The starting design is a 75-residue helical minibinder modeled against a GIY-YIG nuclease family protein from Kallipyga. Every structure here is computed, and each effect on binding is a prediction that no experiment has checked.

Target sequence: MLNEKKTYTTYILKCSDGTYYTGYARSLEDRIRLHQEGRGAKYTRSRRPVRLAASWPFSSRSTAMKLEAAIKKCSHKEKEVLVQKKPSPKQMEEDFLKNNKSCS

Starting binder: NLAEEIEWMIRRMVEQMEDDFGGRVDSRRERREFNRIIREFIRTARRDANTLEELSRIIDAFYERMERFIDEIHQ

The two are predicted to dock like this:
């Protein structure tokens, strides 16, 4: 019986210009490598080098996508709070997806 | 608002595929195939997804299909 566990990770990168890029990925390490090589998203291509600032793994793609979209609506300052505090995946899910709370 | 959430996820996934893969599609022929996969994703998801779980399975299938396409053009 083949039982491959899939993980979908919502992440924030810090770009060379000090801005943040939010995404999600099935393989975070592979995705970050593509960003550094200039083969990732258009936004990060001209803003290399990038570094991982925060990440949140989930077993559900839809959860990771919804969280990524919610974080993208956050201001730069709100993203800095997330990067500094690094709430758990469960806390992020509760705060952004179940309670419709704003970033803080 | 299930129908609205499904439609929102479809549009978000199209944006994500462009963000994740669009920078690795260089030729007109490659862009045409990339766009065909996107259109097929949209049509399939709108036709077949009645729940978020069904949509997630469709997303998984098309994301894997796109990953294979990108791997092939960069061999």
């Amino acid at each position: 019986m083949l039982n491959e566990k899939k993980t979908y990770t919502t992440y924030i990168l810090k770009c060379s210009d000090g801005t943040y890029y939010t995404g999600y990925a099935r393989s975070l390490e592979d995705r970050i490598r593509l960003h550094q090589e200039g083969r990732g998203a258009k936004y990060t291509r001209s803003r290399r080098p990038v570094r991982l600032a925060a990440s949140w793994p989930f077993s559900s793609r839809s959860t990771a996508m919804k969280l990524e979209a919610a974080i993208k609506k956050c201001s730069h300052k709100e993203k800095e709070v997330l990067v500094q505090k690094k709430p758990s995946p469960k806390q992020m899910e509760e705060d952004f997806l179940k309670n419709n709370k704003s970033c803080s | 608002n299930l129908a609205e959430e499904i439609e929102w996820m479809i549009r978000r996934m199209v944006e994500q595929m462009e963000d994740d893969f669009g920078g690795r599609v260089d030729s007109r022929r490659e862009r045409r195939e990339f766009n065909r996969i996107i259109r097929e994703f949209i049509r399939t998801a709108r036709r077949d997804a009645n729940t978020l779980e069904e949509l997630s399975r469709i997303i998984d299938a098309f994301y894997e299909r796109m990953e294979r396409f990108i791997d092939e053009i960069h061999q």

The binder meets the target with helices 1 and 3. On helix 1, W8, M9, M13 and Q16 cover a patch formed by target Y24, S62, M65, K66 and A69, while E5, R12 and D20 form salt bridges with target K66, E68 and R31, respectively. On helix 3, I59 and Y63 rest against target R61, and D60, E64 and E67 pair with basic target residues among K6, R26 and R61. Each variant is compared with the template, the best design so far.

## Variant 1: positions 12 and 20

Changing R to F at position 12 and D to E at position 20 is expected to reduce affinity. In the template, binder R12 pairs with target E68 and binder D20 with target R31. The variant cannot be placed reliably on the target, so its contacts are unknown and neither mutation can be singled out.

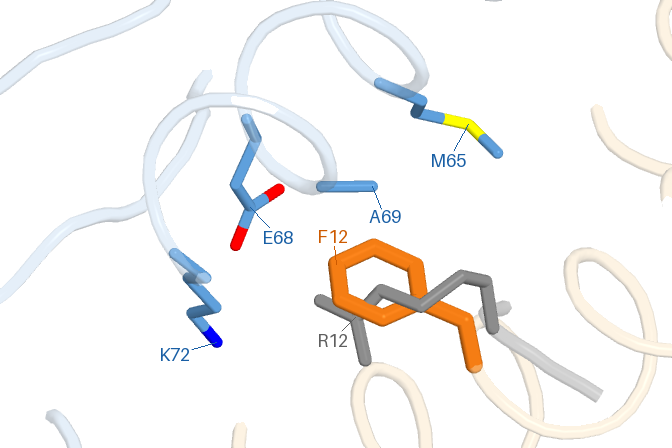
R to F at position 12 beside target M65, E68, A69 and K72, with the old side chain gray, the new one orange and target residues blue. These views use one predicted model apiece and draw its polar contacts as dashes; some don't hold up in repeat predictions, and the text doesn't count them.

## Variant 2: positions 8 and 21

With W to Y at position 8 and F to Q at position 21, the design is expected to be a weaker binder. Binder W8 lies against target K66 and A69, while binder F21 has no persistent partner. A smaller ring at position 8 might cover less surface, but the variant's placement is too uncertain to tell.

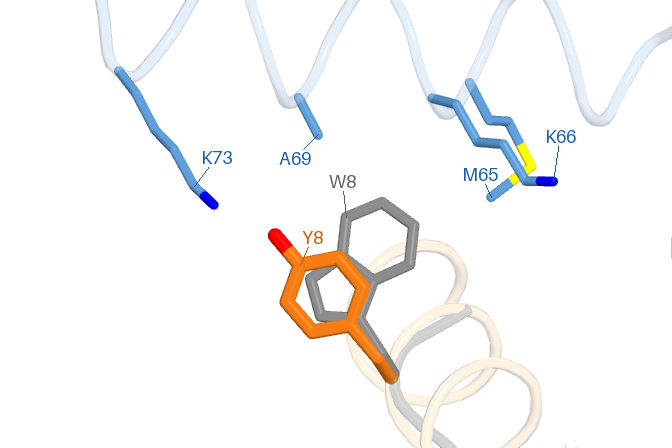
W to Y at position 8, overlaid on the template's pose, with target M65, K66, A69 and K73.

## Variant 3: position 67

E to Q at position 67 is expected to enhance affinity. The salt bridge to target R26 disappears, and binder Q67 only grazes target R31, L34 and R39. Binder M13 and R24 also lose some packing, so the contacts do not explain the gain. This variant becomes the template.

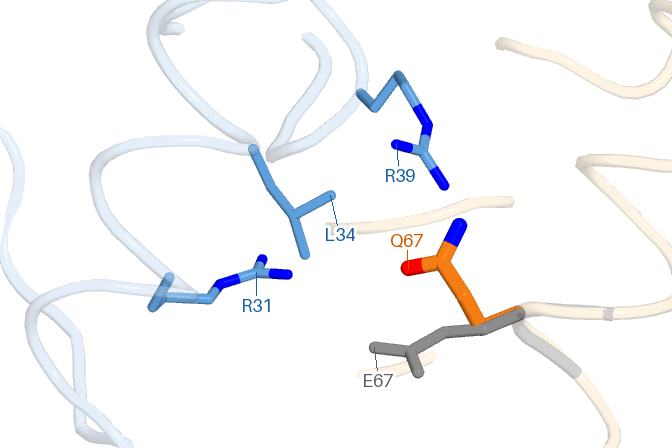
E to Q at position 67, with the old binder overlaid on the new pose, near target R31, L34 and R39.

## Variant 4: positions 20 and 24

D to L at position 20 together with R to L at position 24 is expected to give a stronger binder. Binder R24 sat near target R39 and R45, like charge against like; L24 packs against both, plausibly relieving repulsion. Binder L20 gives up a hydrogen bond to target Y21 and a salt bridge to R31, but neighboring D19 now engages target Y21 and K72. The mutations share the credit, and both are kept.

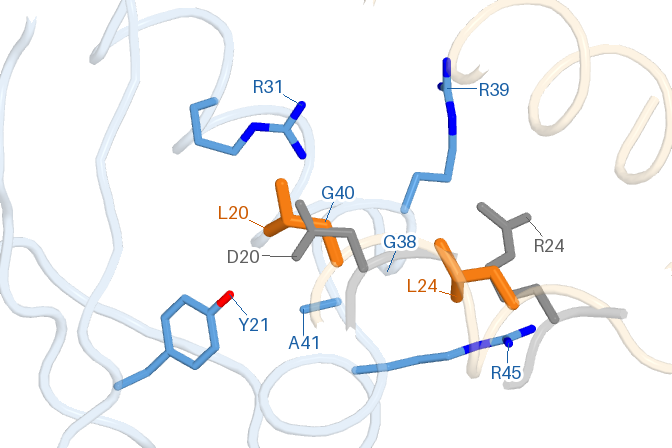
R to L at position 24 and D to L at position 20, with target Y21, R31, R39 and R45.

## Variant 5: position 12

On its own, R to F at position 12 is expected to enhance affinity. Binder R12 paired with target E68 but also lay close to the positive K72. F12 instead settles against target Y24, M65 and E68, and binder E5, W8 and M13 gain packing. Nonpolar burial and less repulsion probably outweigh the lost salt bridge. The mutation is carried forward; its showing in variant 1 may reflect the accompanying mutation or the earlier template.

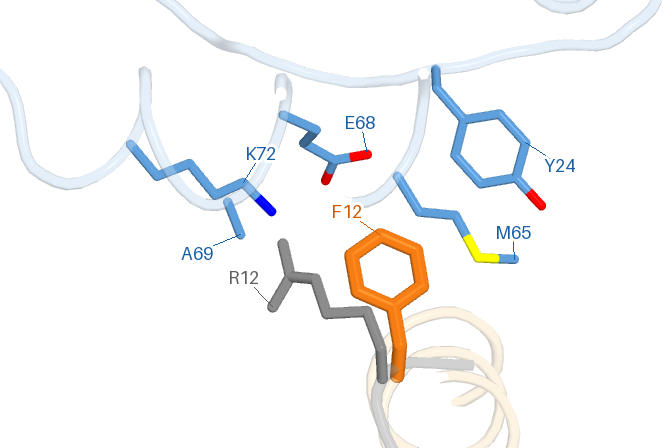
R to F at position 12, with target Y24, M65, E68, A69 and K72.

## Variant 6: positions 59 and 63

Combining I to S at position 59 with Y to L at position 63 is expected to reduce affinity sharply. Binder I59 leaned on target R61, and Y63 hydrogen-bonded to target Y24. The small serine hardly reaches R61, and leucine has no hydroxyl to offer Y24. Either loss could be responsible.

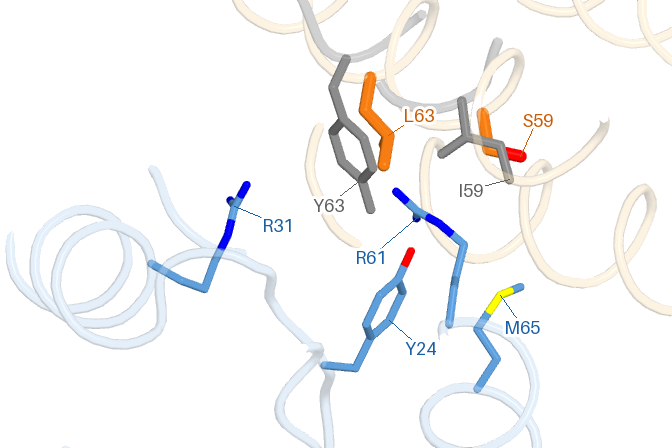
I to S at position 59 and Y to L at position 63, with target Y24, R31, R61 and M65.

## Variant 7: position 5

A much weaker binder is expected from E to L at position 5. Binder E5 hydrogen-bonds to target S62 and forms a salt bridge with K66. Leucine can do neither and merely brushes them, suggesting that this site needs a polar, preferably acidic, partner.

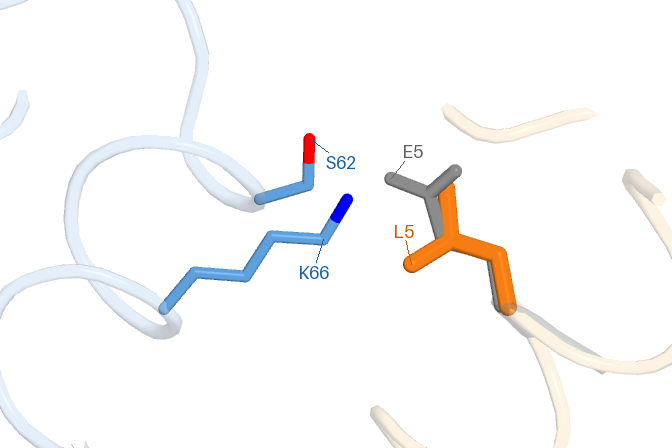
E to L at position 5, with target S62 and K66.

## Variant 8: position 59

I to W at position 59 is expected to reduce affinity greatly. Tryptophan keeps the contact with target R61 and reaches M65, but binder W8 loses target M65, F12 loses target Y24, and E5 loses its hydrogen bond to target S62. The large ring may push helix 1 out of its preferred fit.

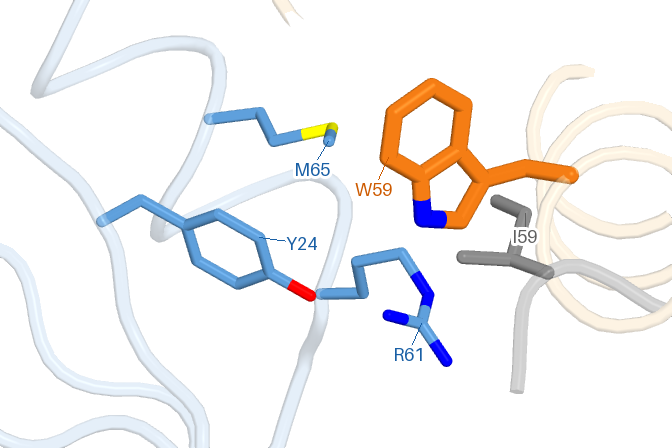
I to W at position 59, with target Y24, R61 and M65.

## Variant 9: positions 20 and 24

The variant with L to W at position 20 and L to P at position 24 is expected to be a weaker binder. Binder W20 rests on target R31 just as leucine did. P24 loses the packing against target R39 and only skims R45. Proline may also distort the helix, though its effect is not isolated.

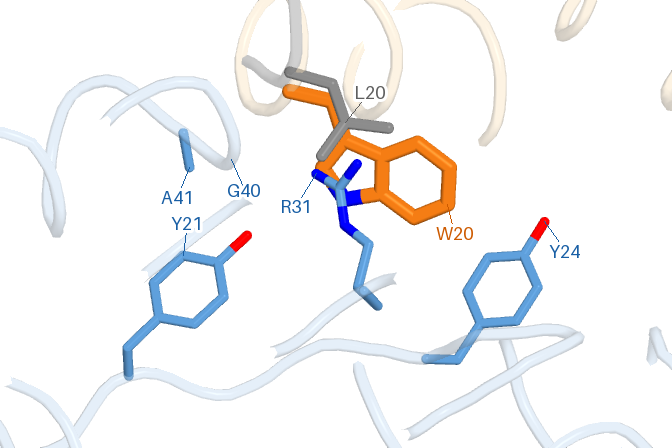
L to W at position 20, with target Y21, Y24, R31, G40 and A41.

## Variant 10: positions 20 and 63

L to E at position 20 plus Y to E at position 63 is expected to enhance affinity greatly. Where binder L20 lay against target R31, E20 hydrogen-bonds to target Y21, contacts A41 and makes a backbone-to-backbone hydrogen bond with K42. Binder E63 preserves the hydrogen bond to target Y24 and adds a salt bridge with R61. Meanwhile, binder L24 moves from target R39 to K42 and R45. Glutamates plausibly suit this basic, tyrosine-bearing surface, although their separate contributions are unknown. Both enter the template.

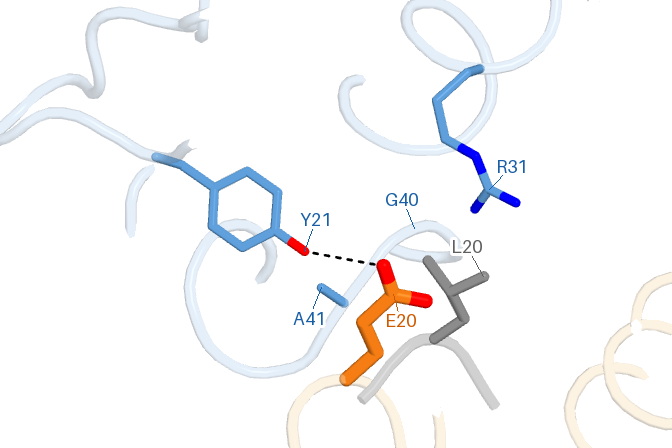
L to E at position 20, with target Y21, R31, G40 and A41.

## Variant 11: positions 16 and 74

Q to H at position 16 with H to Q at position 74 is expected to reduce affinity. Binder H16 reproduces glutamine's packing against target Y24 and its hydrogen bond to E68. Binder Q74 loses histidine's hydrogen bond to target R45, the more visible change, though either mutation could contribute.

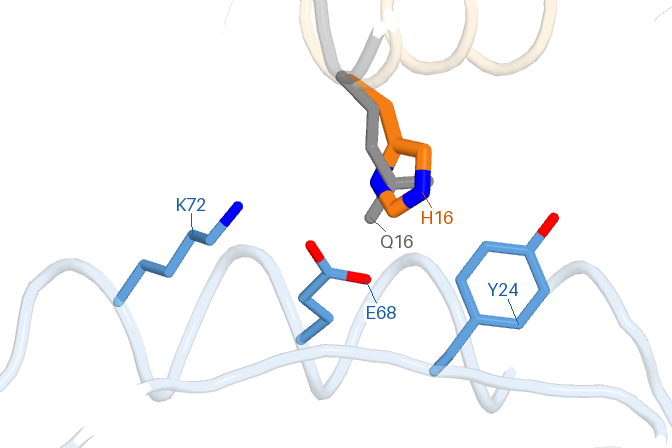
Q to H at position 16, with target Y24, E68 and K72.

## Variant 12: positions 8 and 56

After W to A at position 8 and S to F at position 56, the design is expected to be a far weaker binder. In the template, binder W8 covers target M65 and K66, and S56 hydrogen-bonds to target Y8 and R61. No dependable binding arrangement emerges for the variant. Alanine could leave a gap, and phenylalanine could crowd a polar site.

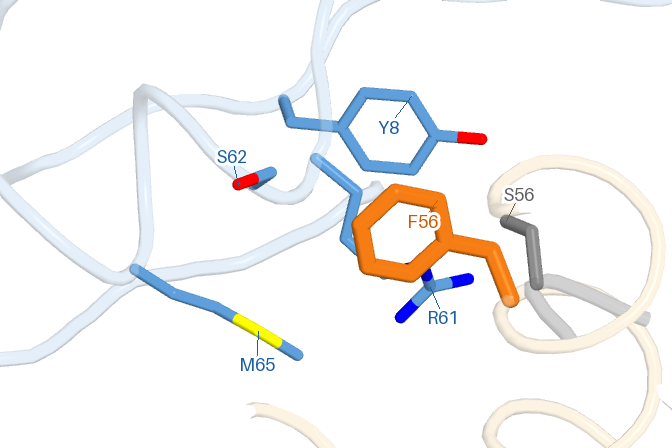
S to F at position 56, overlaid on the template's pose, with target Y8, R61, S62 and M65.

## Variant 13: positions 21 and 56

F to Q at position 21 and S to D at position 56 are together expected to reduce affinity. Binder F21 now lies against target G40, which glutamine scarcely contacts. Binder D56 gains a salt bridge with target R61 but loses serine's side-chain hydrogen bonds to target Y8 and R61. The added charge apparently does not make up for the combined losses.

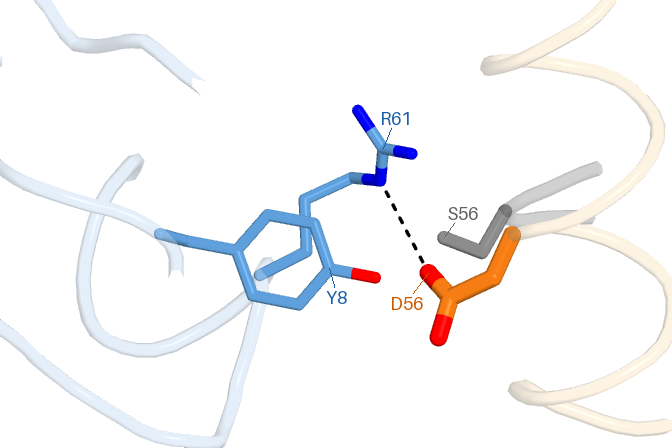
S to D at position 56, with target Y8 and R61.

## Variant 14: positions 24 and 60

A far weaker binder is expected from L to V at position 24 with D to E at position 60. The shorter valine largely loses leucine's contact with target K42 and R45. Binder E60 still pairs with target R26 but exchanges R61 for K6, and binder E20 lets go of target Y21 and A41. Both mutations preserve chemical character, so side-chain length or shape likely matters at one site or both.

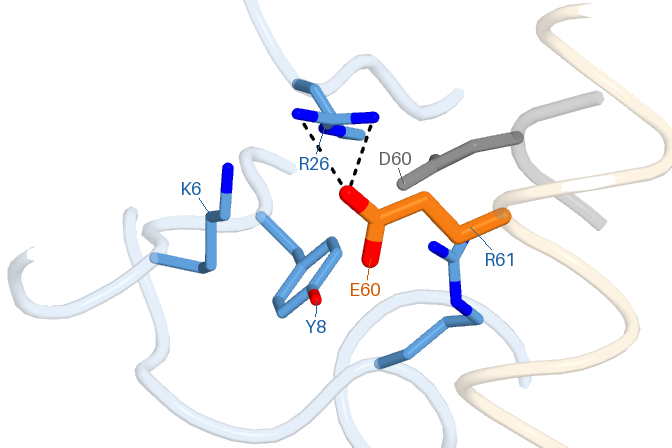
D to E at position 60, with target K6, Y8, R26 and R61.

## Variant 15: position 60

D to I at position 60 is expected to reduce affinity substantially. Isoleucine still touches target R26 but cannot replace aspartate's salt bridges with R26 and R61. Binder E63 picks up target R26, while S56 loses its backbone hydrogen bond to target R61 and Q67 its bond to the target R39 backbone. Aspartate seems to anchor helix 3 between the arginines.

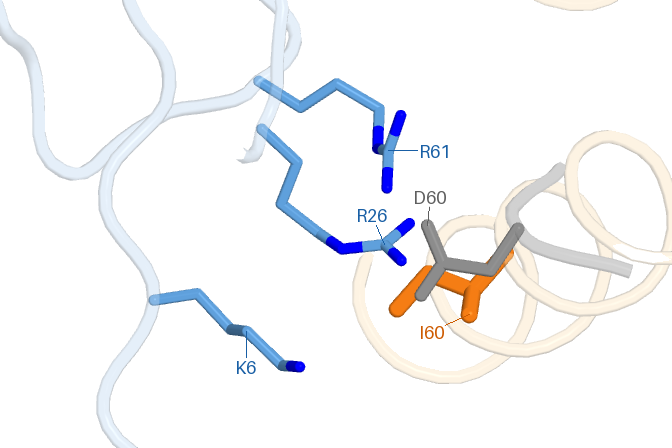
D to I at position 60, with target K6, R26 and R61.

## Variant 16: positions 24 and 71

L to E at position 24 alongside D to W at position 71 is expected to make a much weaker binder. Binder E24 trades packing against target K42 and R45 for a salt bridge with R45. W71 finds no lasting partner where aspartate paired with target R39, and binder Q67 also releases the R39 backbone. The cost cannot be divided between the mutations.

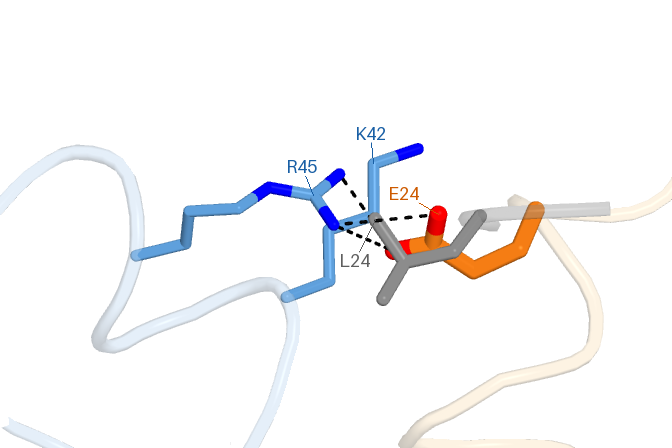
L to E at position 24, with target K42 and R45.

## Variant 17: position 59

I to F at position 59 is expected to reduce affinity markedly. Like tryptophan, phenylalanine extends from target R61 to M65. Binder W8 loses its packing against target M65 and K66, and E5 again loses its hydrogen bond to target S62. An aromatic ring here appears to intrude on helix 1's site.

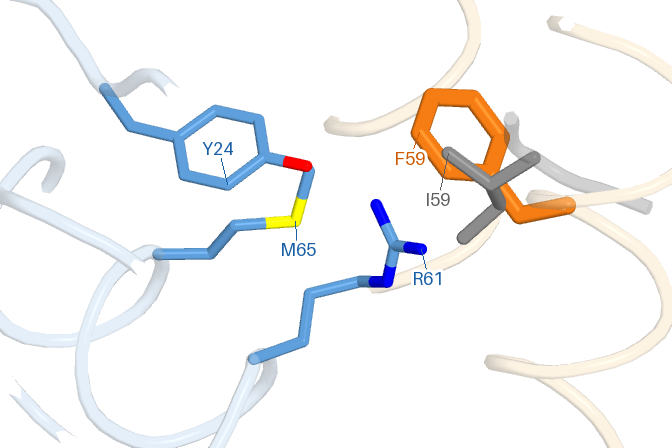
I to F at position 59, with target Y24, R61 and M65.

## What the predictions favor

The best design overall is variant 10, expected to be a far stronger binder than the start, with a confidently modeled interface. It carries R to F at position 12, D to E at position 20, R to L at position 24, Y to E at position 63 and E to Q at position 67.

Final binder: NLAEEIEWMIRFMVEQMEDEFGGLVDSRRERREFNRIIREFIRTARRDANTLEELSRIIDAFEERMQRFIDEIHQ

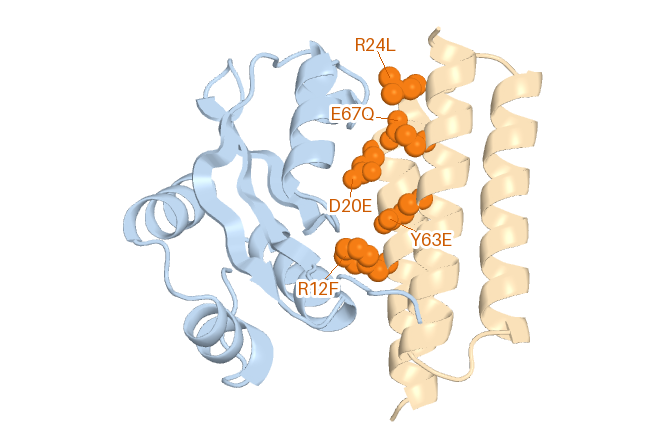
The final complex, with the target pale blue, the binder pale orange and side chains that differ from the start as orange spheres.

The predictions favor a nonpolar center on helix 1, with binder W8, M9, F12 and M13 covering target M65 and its surroundings. Binder I59 sits against target R61, where a medium-sized aliphatic side chain fares best.

Around that center, they favor acids matched to particular partners: binder E5 for target S62 and K66, D60 for R26 and R61, E63 for Y24 and R61, and E20 for Y21. Position 67 does better with a neutral glutamine. Binder L24, S56, D71 and H74 complete the rim, against target K42 and R45, Y8 and R61, R39, and R45, respectively. Support for these rim residues, and for W8, E20 and E63, comes from paired mutations and is less direct.

The predictions argue against aromatic bulk at position 59, nonpolar replacements at positions 5 and 60, and arginine near the target's own positive charges, as at position 12 and probably position 24.